Engineer: The target is a bacterial glucuronosyltransferase: MIFVTVGAQMPFNRLIRAVDAWAGRTGRQDLFAQIGSGEYKPKHMKWTRFIKPGKFRQLFQDADAIVAHAGTGTILTALELGKPILVMPRRGDLQETRNDHQVATAKRFEEQGRVAVAYDEHSLILKLDELACLKPSNRIGTQASPELLERLRTFINSV

The starting design is a minibinder: SIVYFMATKKEIERLYKKFGPGWKEKLAEKFREAGFKAKLESEDIIDLIDPDGNEIDLFVDQN

How does it sit?

Analyst: Binder F5 on strand 1 lies against a largely hydrophobic target helix at L149, L152, R153 and I156, and the binder's two helices gather around the target's C-terminus. Binder Y4 and F59 meet target F109, while acidic binder residues face target R108 and H101. All structures and outcomes here are computed, and none has been measured.

Engineer: The first step is M6F+E43R+D44L+I45M. M6 on strand 1 touches target T72 and L76, loop residues E43 and D44 hydrogen-bond to target H101, and I45 on strand 3 meets target R108. Would that be an upgrade?

Analyst: No, the prediction is more of a wash, so the start remains the working design. The binder shifts, with F6 now against target F32 and K46, and M45 against target K55. New contacts may offset lost ones.

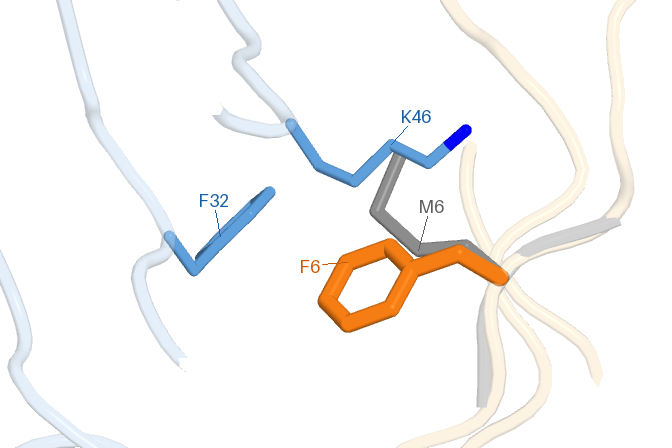
M6F near target F32 and K46, with the old binder laid onto the new pose, the old side chain gray, the new one orange and target residues blue. Each close-up shows one of several predicted models, with close polar atoms joined by dashes; the text counts only contacts that most of the models share.

Engineer: Loop residue I2 only grazes target R114. Does I2R lose or gain affinity?

Analyst: Neither is predicted, so it is set aside. R2 sits near the like charge of target R108, apparently at little cost.

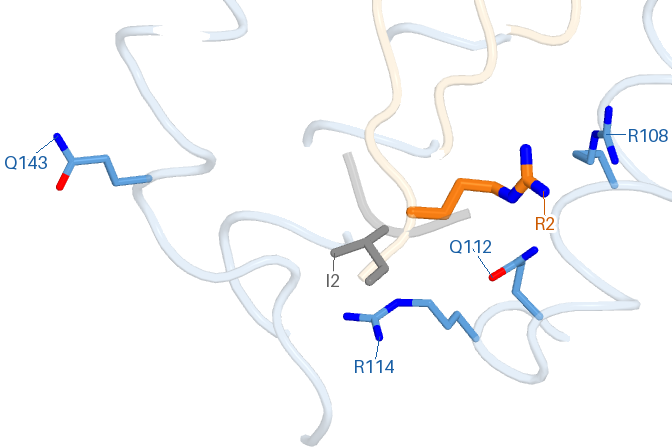
I2R with target R108, Q112, R114 and Q143.

Engineer: E11 on helix 1 forms a salt bridge with target R153 and a hydrogen bond with N157. L58 on strand 4 rests on target I156. With E11F+L58E, does the binder become less sticky?

Analyst: Yes, far less in the prediction, and no reliable placement emerges. Removing a charge pair and putting an acid against a hydrophobic residue could both hurt.

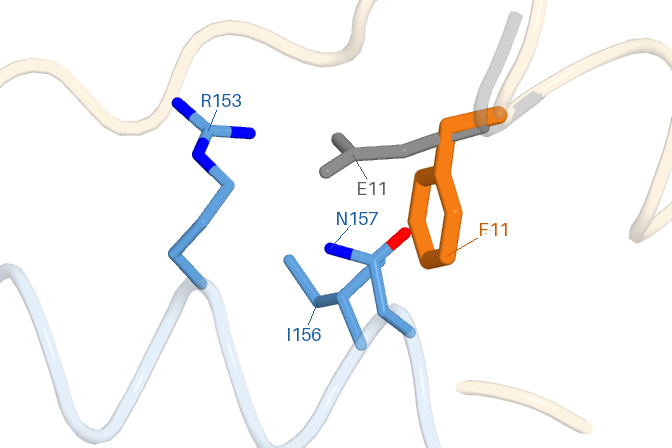
E11F laid onto the earlier design's pose, with target R153, I156 and N157.

Engineer: E11Y+L27D alters that same glutamate and a helix 2 leucine that just brushes target V159. What is the expected affinity change?

Analyst: A decrease, with the binding arrangement uncertain. Tyrosine cannot supply a negative charge for target R153, and aspartate may destabilize helix 2, so either could be responsible.

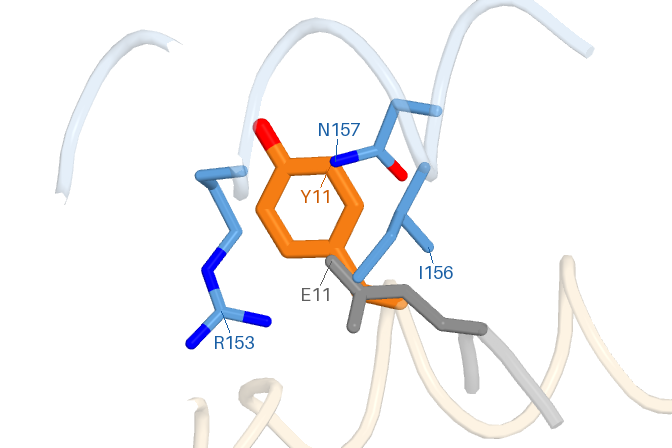
E11Y laid onto the earlier design's pose, with target R153, I156 and N157.

Engineer: I'm thinking about S1E+F5V+N54Y+F59Y. S1 skims target R114 and F5 lies on the hydrophobic helix. On strand 4, N54 meets target L148, and F59 meets target T72 and F109. Worth it?

Analyst: Probably not; binding is predicted to fall, and the pose is unclear. Valine may be too short to fill the space F5 occupies, though the other edits could contribute.

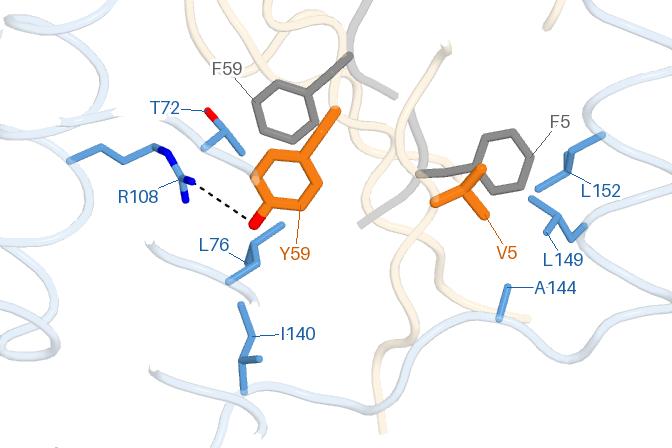
F5V+F59Y with target residues including T72, L76, L149 and L152.

Engineer: Suppose someone swaps in V3F+F5I+L27W+I45D. V3 on strand 1 touches target A144 and L148, while F5, L27 and I45 face target L152, V159 and R108 respectively. An upgrade?

Analyst: No, a large predicted downgrade, without a dependable pose. The bigger rings may crowd their surroundings while isoleucine underfills position 5, but these effects cannot be separated.

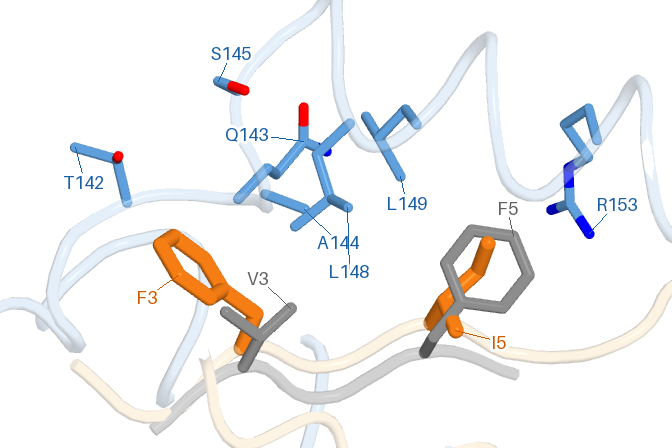
V3F+F5I with target residues including A144, L148, L149 and R153.

Engineer: Y4 on strand 1 touches target L76, F109 and I140 and hydrogen-bonds to Q112. M6 meets target T72 and L76. Does Y4N+M6F lose or gain affinity?

Analyst: Neither, by prediction, and the working design stays. The binder moves, N4 finds no lasting partner, and binder D47 loses its salt bridge to target R108. The contacts don't explain why those losses cost so little.

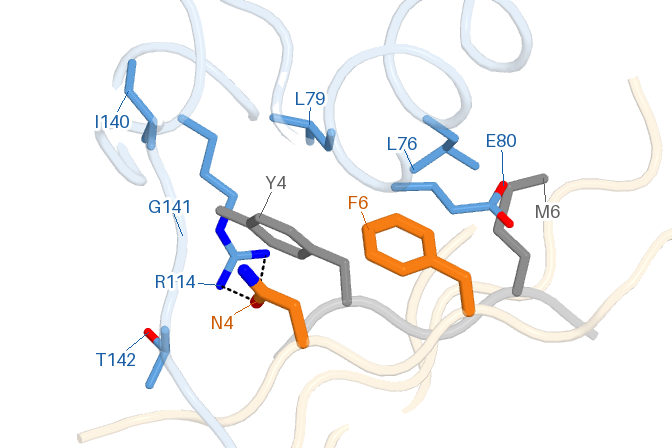
Y4N+M6F with target residues including L76, L79, R114 and I140.

Engineer: Next is S1Q+I2R+D44E+D57V. S1 and I2 graze target R114, D44 bonds to target H101, and D57 on strand 4 pairs with target R108 and Q112. Less sticky?

Analyst: No, it is modelled as about equally sticky and is not kept. R2 reaches target Q112, E44 still touches H101, and V57 lies against R108. The salt bridge from D57 seems dispensable in this combination.

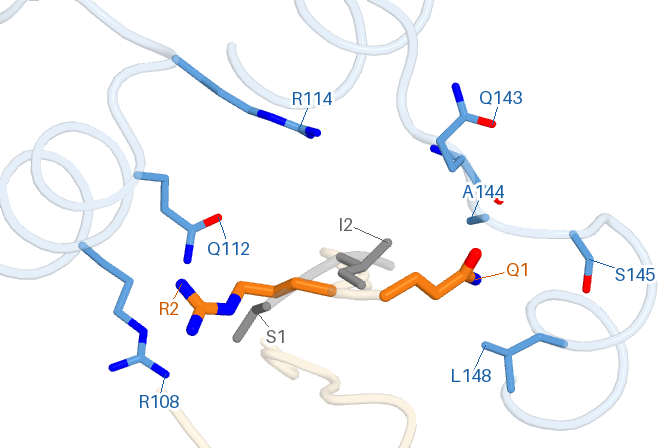
S1Q+I2R with target residues including R108, Q112, Q143 and A144.

Engineer: D44V replaces the loop aspartate that hydrogen-bonds to target H101. What change in affinity is expected?

Analyst: A large increase, making this the working design. V44 nestles against target H101 and A104, binder D61 gains contact with H101, and binder Y4 adds a hydrogen bond to target R114. A compact nonpolar group probably suits this spot because it can be buried without stripping water from a charge. The earlier leucine brought no predicted gain, but it is larger and came with other edits and a shifted pose.

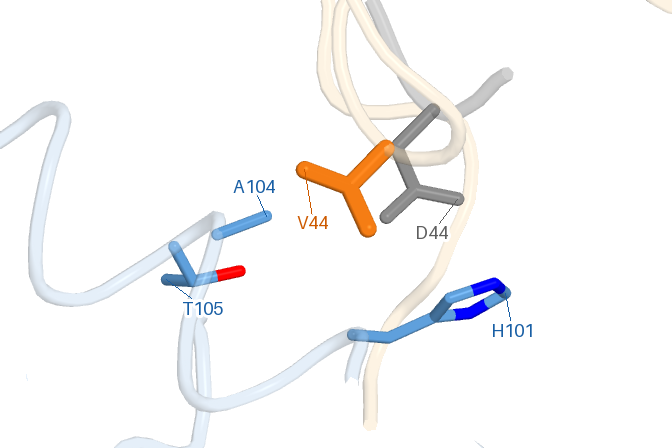
D44V with target H101, A104 and T105.

Engineer: How about F5L+A7Q+D61T+N63Y? F5 sits on the hydrophobic helix and loop residue A7 brushes target R153. In the binder's tail, D61 and N63 hydrogen-bond to target T72 and H101, and N63 also to Q102 and T105. Worth it?

Analyst: Probably not; predicted binding falls sharply, and no pose is convincing. Disrupting the tail's hydrogen bonds is a plausible cause, though no edit is isolated.

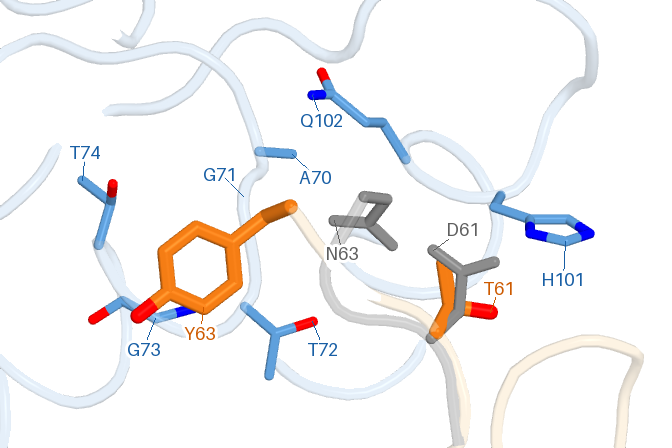
D61T+N63Y laid onto the earlier design's pose, with target residues including T72, H101 and Q102.

Engineer: Suppose we take F5G+F36Y+E43D+N63V. Besides F5 and N63, that alters loop residues F36, on target L152, and E43, on target H101. Would that be an upgrade?

Analyst: No, a steep computed downgrade, with the placement again unresolved. Glycine removes the side chain at position 5, and valine lacks asparagine's hydrogen-bonding amide. Either might matter.

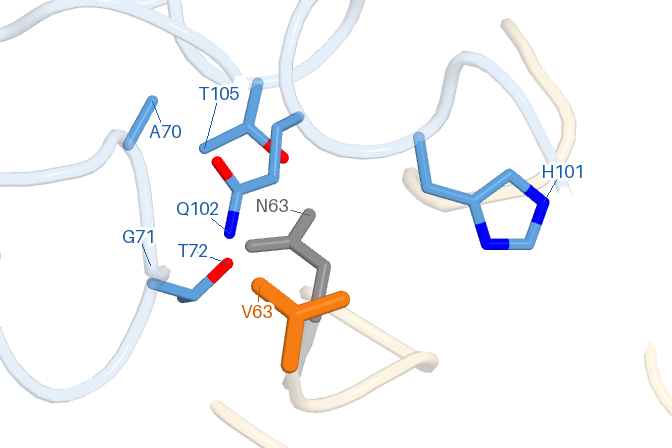
N63V with target residues including T72, H101, Q102 and T105.

Engineer: Y4 now hydrogen-bonds to target Q112 and R114 while covering L76, F109 and I140. I45 touches target R108. Does Y4M+I45Y lose or gain affinity?

Analyst: It gains predicted affinity and becomes the working design. M4 still touches target F109, Q112 and R114, without the hydrogen bonds. Y45 lies against target R108, as does binder F59, while D47 loses its salt bridge. Aromatic rings pair well with arginine's flat, charged end, which may explain the gain, but neither edit appears alone.

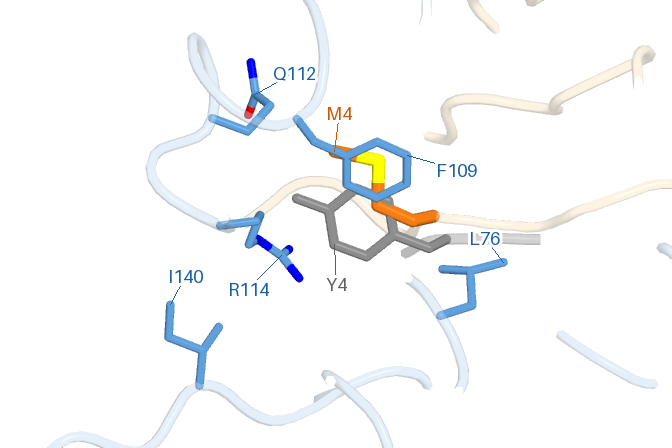
Y4M with target L76, F109, Q112, R114 and I140.

Engineer: F5L+E11D shrinks two residues that both touch target R153 and I156, E11 holding the salt bridge. Does the binder become less sticky?

Analyst: No, about equally sticky in the model, so we keep the working design. L5 retains target L152 and R153, and D11 touches I156 without the salt bridge. Binder L15 and L27 settle against target V159, perhaps compensating. Leucine can therefore serve at position 5, which points toward its companion edits in the earlier F5L step.

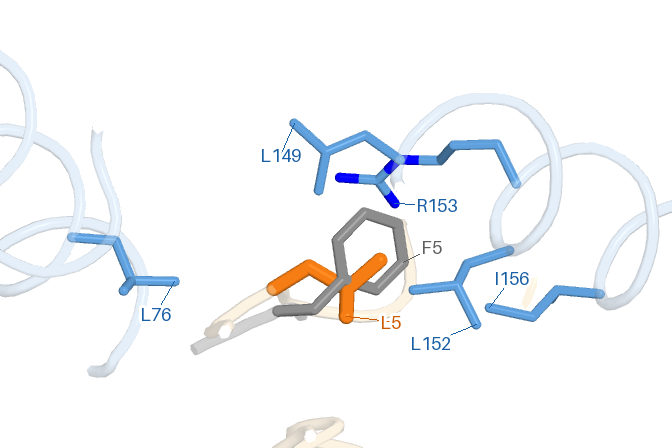
F5L with target L76, L149, L152, R153 and I156.

Engineer: Now M4Y+A7M+F31I+L40K. M4 meets target F109, Q112 and R114, and A7 skims target R153. F31 on helix 2 touches target F155 and I156, while L40 on strand 2 has no regular partner. What is the expected affinity change?

Analyst: An increase, and all these edits enter the working design. Y4 recovers target L76 and I140 and the hydrogen bonds to Q112 and R114. M7 reaches target I156, I31 keeps F155, and K40 stays clear of the interface. The restored tyrosine and added methionine are plausible contributors, though the credit cannot be divided.

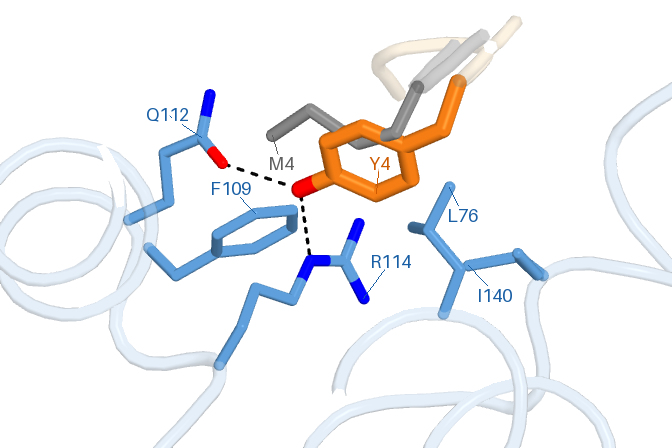
M4Y with target L76, F109, Q112, R114 and I140.

Engineer: I'm considering E11L alone. E11 still pairs with target R153 and touches I156. Worth it?

Analyst: Probably not; binding is predicted to drop. L11 keeps target I156 but loses R153. Since aspartate was tolerated without a salt bridge, the preference may be for negative charge near this arginine more than for one exact bond.

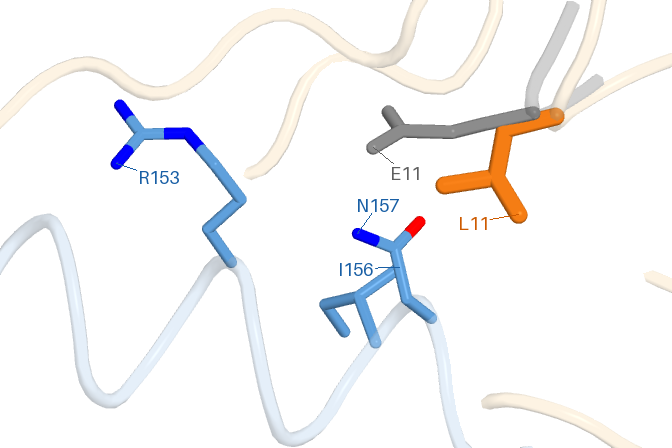
E11L with target R153, I156 and N157.

Engineer: Suppose someone makes S1T+F5M+F19Y+D47G. S1 grazes target Q143, F5 covers target L149, L152 and R153, and F19 on helix 1 touches target V159. D47 on strand 3 again pairs with target R108. An upgrade?

Analyst: No, a predicted downgrade. M5 keeps the old contacts and adds target I156, and Y19 holds V159, but G47 loses R108. Glycine may also loosen the strand, which could matter more, since an earlier step improved despite losing that salt bridge.

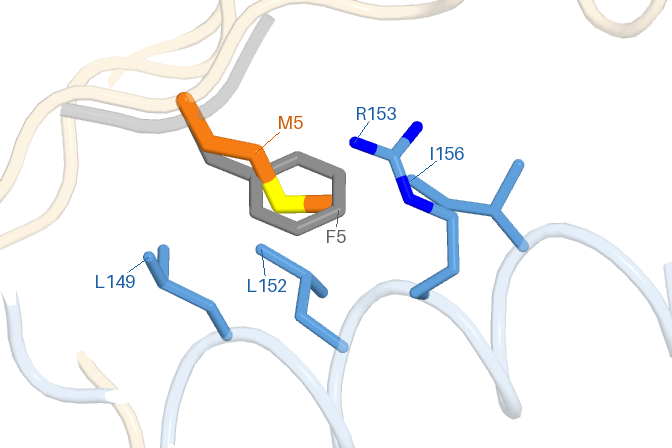
F5M with target L149, L152, R153 and I156.

Engineer: A34 on helix 2 touches target F155, and Q62 in the tail makes a backbone-to-backbone hydrogen bond with target T72. Does A34F+Q62T lose or gain affinity?

Analyst: It loses predicted affinity. F34 still meets target F155, while T62 drops the hydrogen bond and hardly reaches T72. Threonine's branching may disturb the tail's backbone, or the ring at 34 may be too bulky.

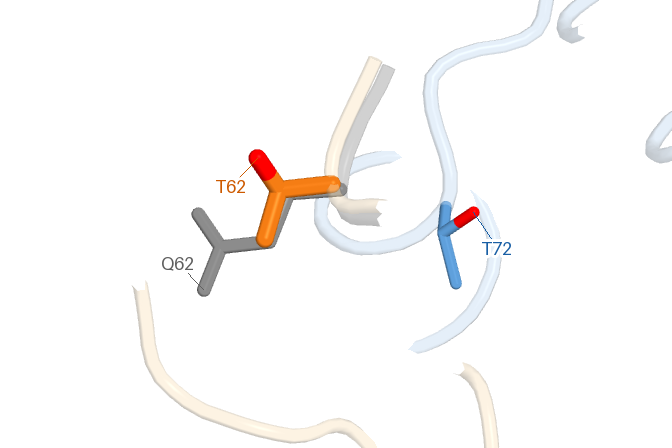
Q62T with target T72.

Engineer: Which design comes out best overall?

Analyst: The one carrying A7M+F31I+L40K+D44V+I45Y, with tyrosine back at position 4. It is predicted to bind far better than the start, with a confidently modelled interface.

Its sequence is: SIVYFMMTKKEIERLYKKFGPGWKEKLAEKIREAGFKAKKESEVYIDLIDPDGNEIDLFVDQN

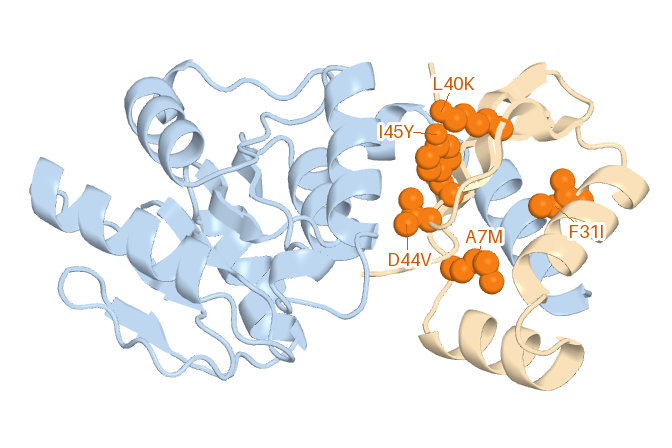
The whole final complex, with the target pale blue, the binder pale orange and side chains that differ from the start as orange spheres.

Engineer: What does this target want from a binder?

Analyst: The predictions most clearly favor valine at binder position 44, against target H101 and A104, and an acid over a hydrophobic residue at 11, near target R153. Those preferences rest on single edits.

The combined edits suggest a sizeable hydrophobic residue at binder position 5 for target L152 and its neighbors, with M7 and L58 covering target I156. They also favor tyrosine at 45 against target R108. Tyrosine at 4 offers both a ring for target F109 and hydrogen bonds to Q112 and R114, although methionine is workable. The binder's D61, Q62 and N63 supply hydrogen bonds around target T72 and H101.

The predictions argue against a hydrophobic residue at 11 and, less certainly, against small or beta-branched residues at 5, an acid at 58, glycine at 47 and edits that break the tail's hydrogen bonds.